The target is ycdL, an isochorismatase family protein from Pseudomonadota. The site spans helices, strands and loops, with many aromatic side chains and a few acidic ones.

Target sequence: MLAKGSWDYQLVDELVPQPGDIVLPKPRYSGFFNTPLDSILRSRGIRHLVFTGIATNVCVESTLRDGFFLEYFGVVLEDATHQAGPKFAQKAALFNIETFFGWVSDVETFCDALSPTSFAHIA

The binder is a nanobody (VHH) of 117 residues, starting as: QLQLVESGGGLVQAGGSLRLSCTASGSTGGMGWFRQGPGKEREFVASIGWSRDRTYYVDSVKGRFTISRDNAKNTLYLQMNSLKSEDTAVYYCAAKDPFPPPPYIHWGKGTRVTVSS

A model of the two together, with the target as the first chain:
Amino acid sequence: MLAKGSWDYQLVDELVPQPGDIVLPKPRYSGFFNTPLDSILRSRGIRHLVFTGIATNVCVESTLRDGFFLEYFGVVLEDATHQAGPKFAQKAALFNIETFFGWVSDVETFCDALSPTSFAHIA
Amino acid sequence: QLQLVESGGGLVQAGGSLRLSCTASGSTGGMGWFRQGPGKEREFVASIGWSRDRTYYVDSVKGRFTISRDNAKNTLYLQMNSLKSEDTAVYYCAAKDPFPPPPYIHWGKGTRVTVSS
Repeated sequence: MLAKGSWDYQLVDELVPQPGDIVLPKPRYSGFFNTPLDSILRSRGIRHLVFTGIATNVCVESTLRDGFFLEYFGVVLEDATHQAGPKFAQKAALFNIETFFGWVSDVETFCDALSPTSFAHIA
Repeated sequence: QLQLVESGGGLVQAGGSLRLSCTASGSTGGMGWFRQGPGKEREFVASIGWSRDRTYYVDSVKGRFTISRDNAKNTLYLQMNSLKSEDTAVYYCAAKDPFPPPPYIHWGKGTRVTVSS
């Protein structure tokens, strides 16, 4: 969805970027489409992506699926994402991701299992 | 590397029940059951996430089949009730690798289910 220069596309105060974070304007729902994301990740040797944010069935799924086609390995944290629209859309997106395009985990499980692996957080 | 061994197939009368099992040689991500009937392509039946409360079913089996998993035993189950002749197929267990890589889907060799009228 195109932003209107309102808070709709601004980061909320408690989620402001940290030093070293990269903020990429995206022209469409996928974070990869017509952005330097692929080039940035490859230059840093990053192959593993962790996804949070909204919307599960729109930006998150489209970016994760583009990443899959570009040979990235994506995990979505189901308790840190939320669907646009009715509840069945969340279930459908998580089904596609868990069955075909990536993995589904949650914040606690992912953080507990985290080892020194280079991940990019896509939010 | 990940090995999947199915069991529990067999011959059963229409209206009967069977329980399929699939034991994985290690931890998995999501798991599921697919089937291939005579002269048909392999089709999705049911799947379950690493979280046991994310379950999915093809419409034709909803209310009759129940998927579950026991993560301590690395075992996937399919309880099949009210079986119909159209459920006759080879049933395949599928599992995704645990995160991290490799990201592939692994398949068992299948177990045959025959439903007689």

Every structure and every effect on binding described here comes from computation rather than measurement. Numbering runs sequentially along each chain, not by an antibody scheme.

At the start, binder F44 and Y56 rest against target F95, and binder R54 forms salt bridges with target E78 and E98. A proline-rich binder loop covers target H48, F73, V75 and W103. Each candidate edits the working design, meaning the best binder so far.

## Candidate 1: P101G

Binder P101 lies against target H48 and F73. What happens when this rigid proline becomes a flexible glycine?

Result: Predicted affinity rises, and P101G enters the working design. G101 only grazes the target, but binder P100 gains a backbone hydrogen bond to target H48, and binder P103 reaches target F68. The added flexibility may let neighboring prolines settle better.

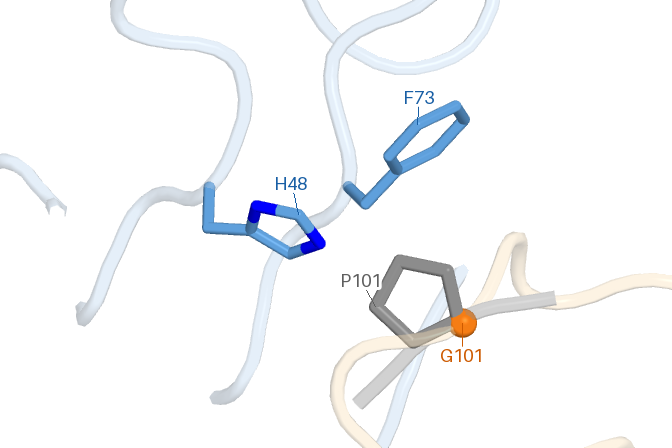
P101G beside target H48 and F73, with the old side chain gray, the new one orange and target residues blue. These views use one predicted model apiece and draw its polar contacts as dashes; the text follows the consensus of the predictions, so the two can differ.

## Candidate 2: G30L

Binder G30 has no lasting contact with the target. What does a leucine do here?

Result: The candidate ranks far lower, with no reliable bound arrangement and so no contacts to explain why. Perhaps this position needs glycine's small size or backbone freedom.

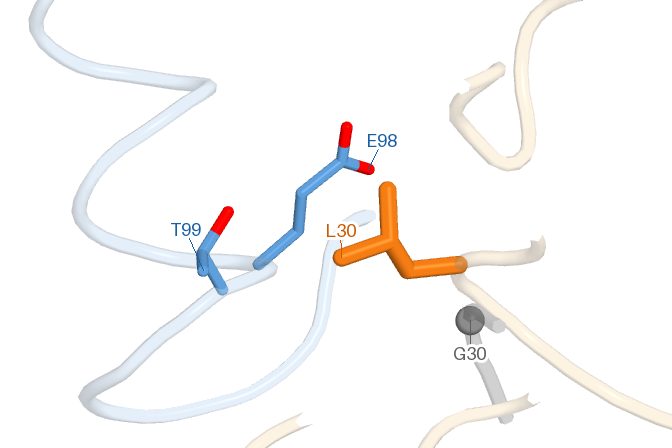
G30L with target E98 and T99.

## Candidate 3: I105F

Binder I105 only brushes target T99. How does a larger, aromatic side chain fare?

Result: I105F is predicted to boost binding and is kept. The ring settles against target T99, probably filling space that isoleucine leaves open. Binder W50 also gains contact with target A113.

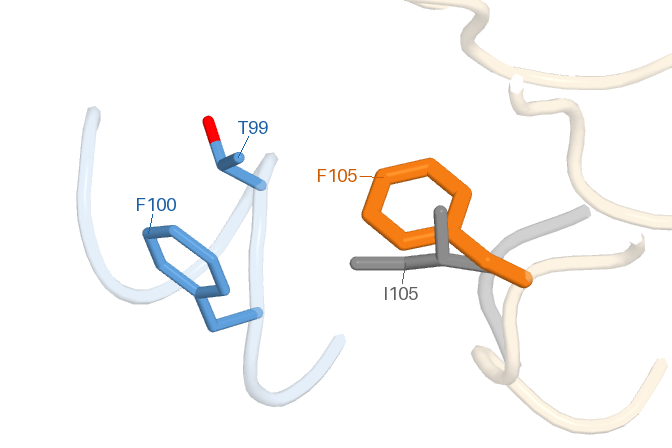
I105F near target T99 and F100.

## Candidate 4: W50Y/P100G

Binder W50 lies along target W103, S105, T109 and A113, and binder P100 against target T117 and F119. Their backbones hydrogen-bond to target E98 and H48, respectively. What if both residues shrink?

Result: Predicted affinity falls sharply. The binder shifts, both new residues make only glancing contact, and the salt bridge from binder R52 to target D106 disappears. Either edit could be responsible.

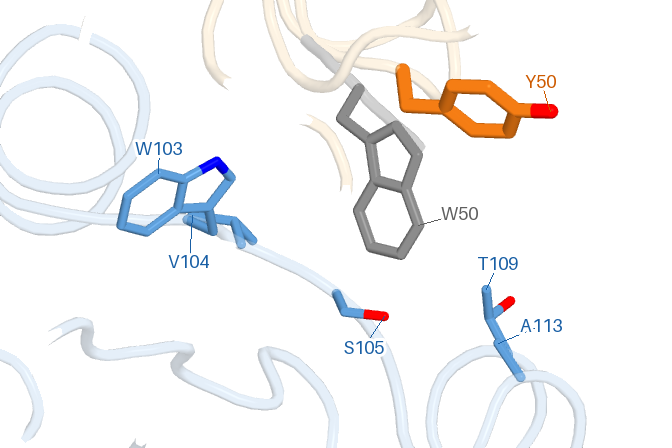
W50Y with target W103, S105, T109 and A113.

## Candidate 5: S51N

Binder S51 hydrogen-bonds to the backbone of target V104. How does the longer asparagine compare?

Result: This candidate ranks lower. N51 bonds to target D106 instead, while binder R52 loses its salt bridge to that residue and binder W50 leaves target W103. The extra length may disturb the surrounding fit.

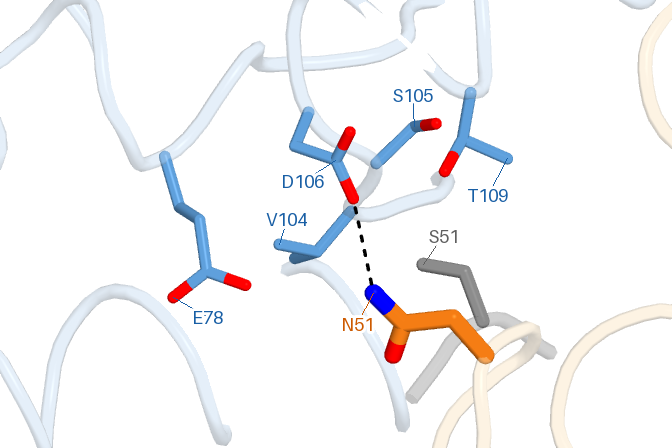
S51N near target V104 and D106.

## Candidate 6: G49A/Y56V

Binder G49 skims target E98, while binder Y56 hydrogen-bonds to it and leans on target K91 and F95. What follows from adding a methyl group at one position and trading a ring for valine at the other?

Result: The pair is predicted to diminish binding. A49 still only skims target E98, and V56 retains just target F95. Losing tyrosine's reach is a plausible cause, though the edits are not separated.

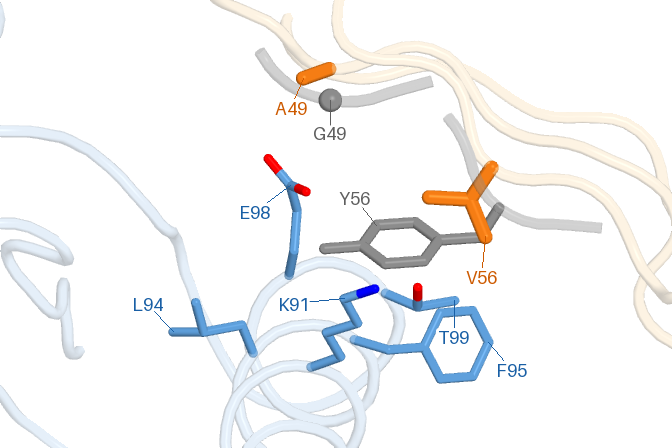
G49A/Y56V with target K91, F95 and E98.

## Candidate 7: W50Y/P100E

Binder W50 covers the patch around target S105, and binder P100 meets target H48, T117 and F119. How does tyrosine fare alongside a charged glutamate?

Result: This is expected to be a much weaker binder. Y50 keeps the backbone bond to target E98 but loses tryptophan's packing, and E100 hardly reaches target H48 and S115. Both positions give up contacts, so neither can be singled out.

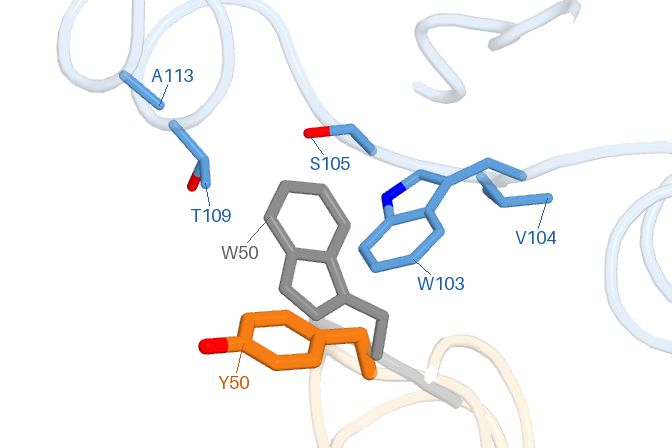
W50Y beside target W103, V104 and S105.

## Candidate 8: P100G

Binder P100 holds target H48 through its backbone and rests on target T117 and F119. What does glycine do as the only edit?

Result: Predicted affinity falls steeply, and no dependable pose emerges. This edit alone is therefore enough for a large loss. Proline probably supplies both a nonpolar surface and a restraint on the loop's shape.

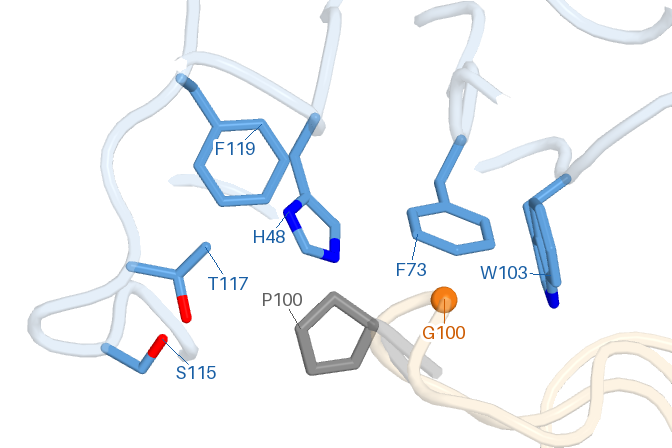
P100G with target H48, T117 and F119.

## Candidate 9: K96H

Binder K96 donates hydrogen bonds to the backbone of target E98 and G102. How does histidine perform in its place?

Result: It ranks lower. H96 bonds to the backbone of target E98 and T99 but misses target G102, and binder F34 and F44 lose packing. Lysine's long, positively charged side chain may suit these carbonyl oxygens better.

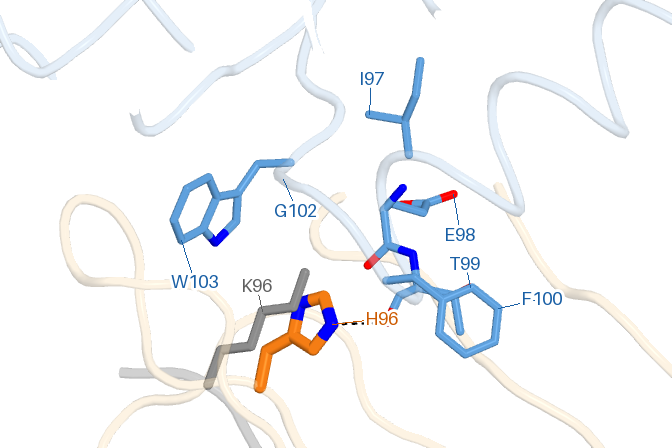
K96H near target E98, T99 and G102.

## Candidate 10: R52G/P100G

Binder R52 forms salt bridges with target E78 and D106, and binder P100 touches target H48, T117 and F119. What if both become glycine?

Result: A weaker binder is expected. G52 makes no stable contact, and G100 keeps only its backbone bond to target H48. Lost packing may contribute, but the contacts do not establish why the drop is milder than with P100G alone.

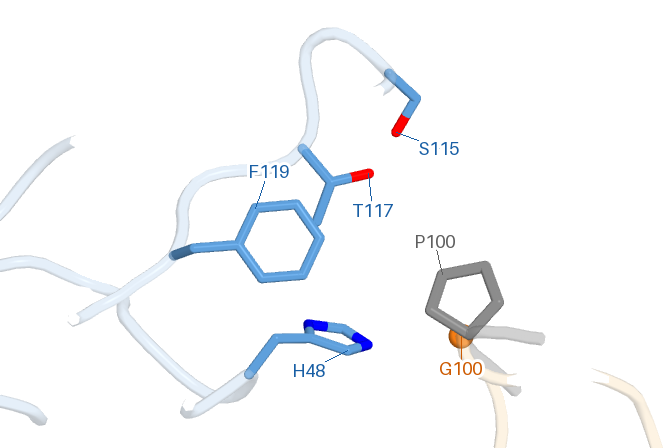
P100G beside target H48, S115, T117 and F119.

## Candidate 11: Y56Q

Binder Y56 lies on target K91 and F95 and hydrogen-bonds to target E98. What does glutamine, polar but without a ring, do here?

Result: Predicted affinity falls. Q56 touches target F95 but keeps neither of the other interactions, suggesting that a polar group cannot replace the broad ring and the hydroxyl it positions.

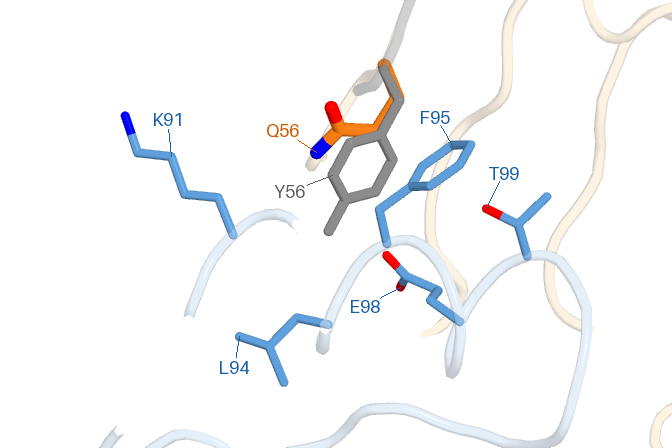
Y56Q with target K91, F95 and E98.

## Candidate 12: Y56A

Binder Y56 spans target K91, F95 and E98, along one helix face. What happens when it is trimmed to alanine?

Result: Y56A is predicted to diminish binding. Only the contact with target F95 survives at this position, as with valine and glutamine. Tyrosine seems to have the size needed to bridge successive helical turns.

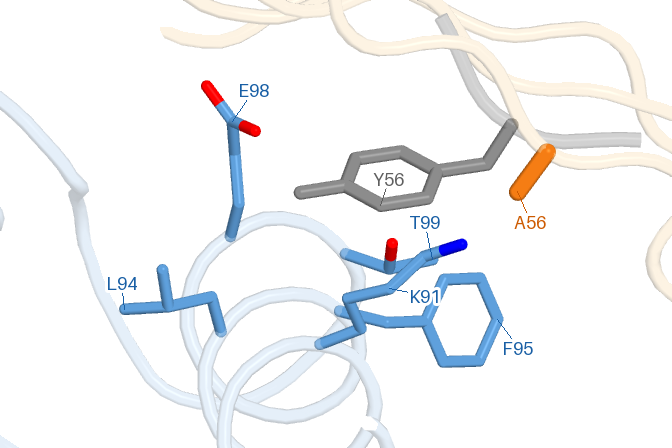
Y56A near target K91, F95 and E98.

## Candidate 13: R52S

Binder R52 pairs its positive charge with target E78 and D106. Does a small, neutral serine change the outlook?

Result: The candidate ranks about the same, and the working design keeps arginine. S52 merely brushes target E98, and the salt bridges are gone. They may contribute little overall, since pairing charges means giving up favorable contact with water.

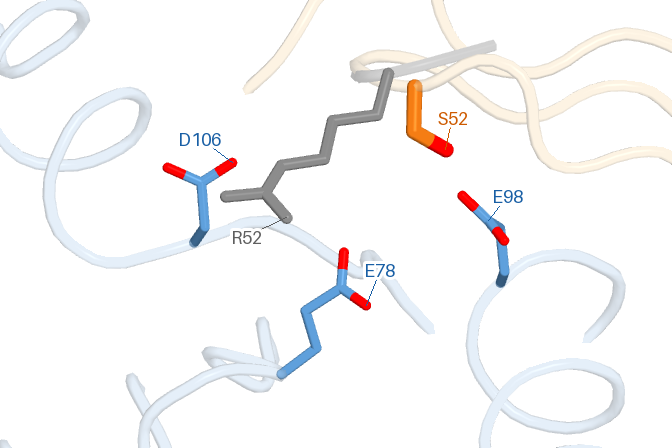
R52S with target E78, E98 and D106.

## Candidate 14: W50Y/D97G

Binder W50 lies across target W103, S105, T109 and A113, while binder D97 scarcely meets target W103. How do tyrosine and glycine fare together?

Result: The pair ranks higher, and both edits are carried forward. The binder shifts, with Y50 keeping only the backbone bond to target E98. The backbone of G97 now bonds to target W103, binder K96 rests on that tryptophan, and binder P100 gains target F73 and V75. Glycine may let the loop approach more closely, but neither edit is tested alone.

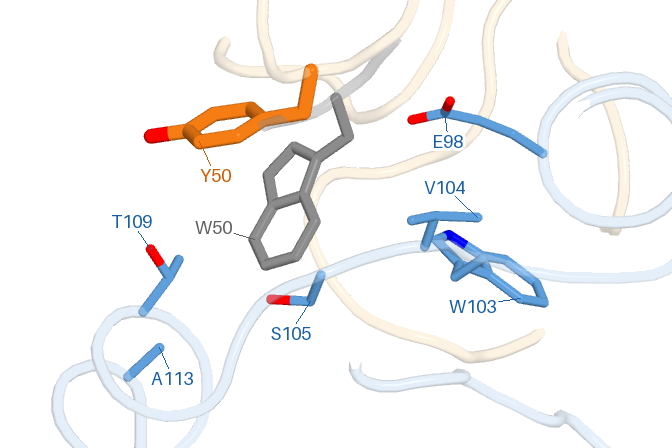
W50Y near target E98, W103 and S105.

## Candidate 15: P100E

Binder P100 now nestles among target F73, V75, W103 and F119, with its backbone bonded to target H48. What does glutamate do in this setting?

Result: P100E is predicted to diminish binding greatly. The backbone bond survives, but the position's packing vanishes, and binder Y104 loses target Y72, F73 and W103. Like glycine, glutamate lacks proline's rigid ring, and its charge probably suits this nonpolar patch poorly.

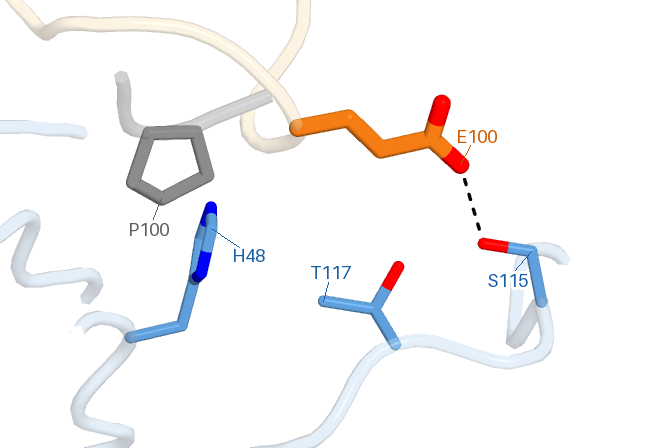
P100E with target H48, S115 and T117, the old binder laid onto the new pose.

## Candidate 16: G29L

Binder G29 makes no persistent contact with the target. What comes of placing leucine here?

Result: A stronger binder is expected, and G29L joins the working design. L29 lies against target W103 and S105, plausibly covering surface once occupied by binder W50. Binder T55 and Y56 gain hydrogen bonds to target K91, although binder F34, F44 and S47 lose contacts.

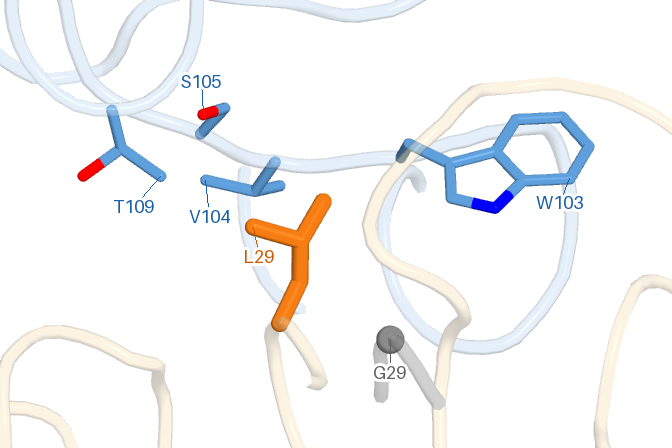
G29L beside target W103 and S105.

## Candidate 17: F99L

Binder F99 rests on target S115, T117 and F119. How does a smaller hydrophobic residue compare?

Result: Predicted affinity is essentially unchanged, so phenylalanine stays. L99 finds target F110 and A113 instead, while binder P100 loses its bond to target H48. The gains and losses appear to balance.

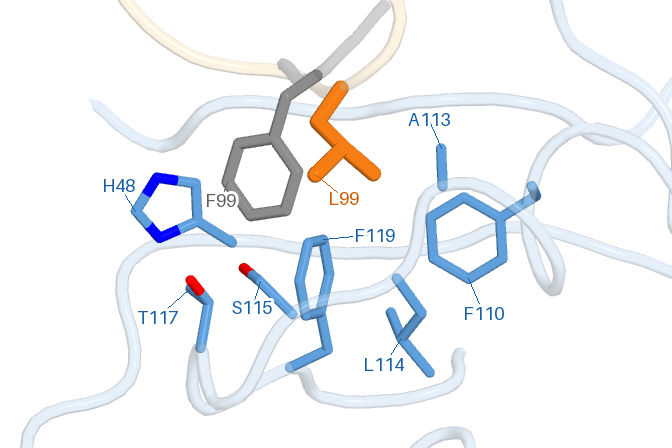
F99L with target F110, A113 and F119.

## Candidate 18: R54W/F105Q

Binder R54 forms salt bridges with target E78 and E98 and touches target L94, while binder F105 sits on target T99. What if the first turns aromatic and the second polar?

Result: The candidate ranks far lower, and its placement on the target is uncertain. Lost charge pairing, tryptophan's bulk or the missing phenyl ring could each contribute.

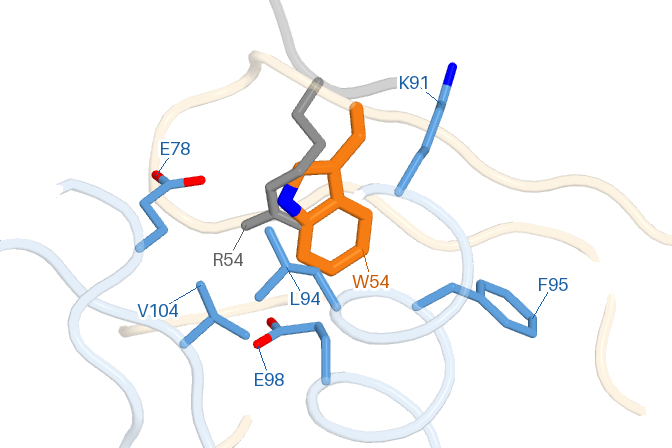
R54W near target E78, L94 and E98.

## Candidate 19: F99M

Binder F99 contacts the loop bearing target S115, T117 and F119. What does a flexible methionine do there?

Result: The ranking holds about level, and the edit is not adopted. M99 meets target F110, A113, L114 and F119. As with leucine, this region seems to accept different nonpolar shapes.

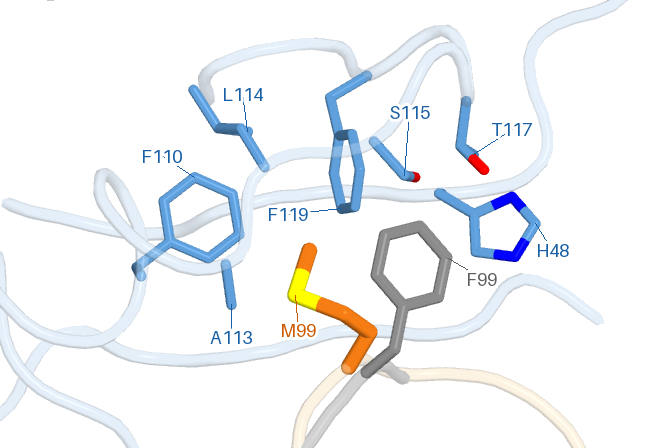
F99M with target F110, A113, L114 and F119.

## What the predictions favor

The best design carries G29L/W50Y/D97G/P101G/I105F. It ranks far higher than the start, and its interface is predicted with confidence.

Final sequence: QLQLVESGGGLVQAGGSLRLSCTASGSTLGMGWFRQGPGKEREFVASIGYSRDRTYYVDSVKGRFTISRDNAKNTLYLQMNSLKSEDTAVYYCAAKGPFPGPPYFHWGKGTRVTVSS

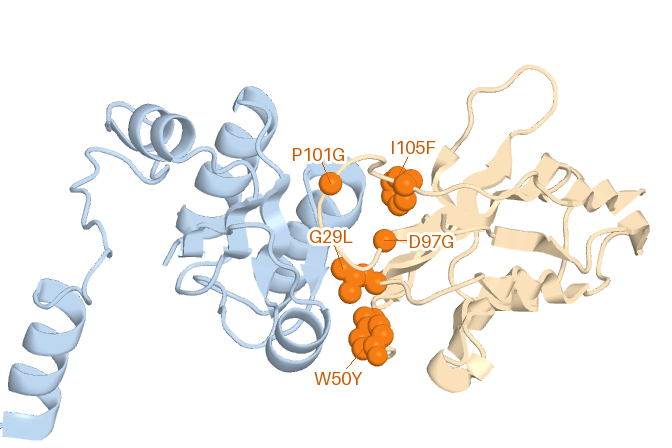
The whole final complex, with the target pale blue, the binder pale orange and side chains that differ from the start as orange spheres.

Against the largely nonpolar patch around target F73, V75, W103 and F119, the predictions favor a binder loop with rigidity and flexibility in particular places: proline at 100, glycine at 101, and glycine at 97, the last supported only together with Y50. Binder Y104 adds aromatic packing, and L29 supplies a hydrophobic contact with target W103. Binder position 99 does about equally well with phenylalanine, leucine or methionine.

Along the target helix, they favor binder tyrosine at 56 against target K91 and F95, phenylalanine at 105 against target T99, and lysine at 96 reaching the backbone of target E98 and G102. Binder R54 complements target E78 and E98, though its contribution is never isolated, whereas the charge of binder R52 appears dispensable where tested.

The predictions argue against glycine or glutamate at binder position 100, smaller nonaromatic residues at 56, asparagine at 51, histidine at 96 and the R54W/F105Q pair. They also disfavor leucine at 30, right beside the position where it helps, so each position needs to be judged by its own surroundings.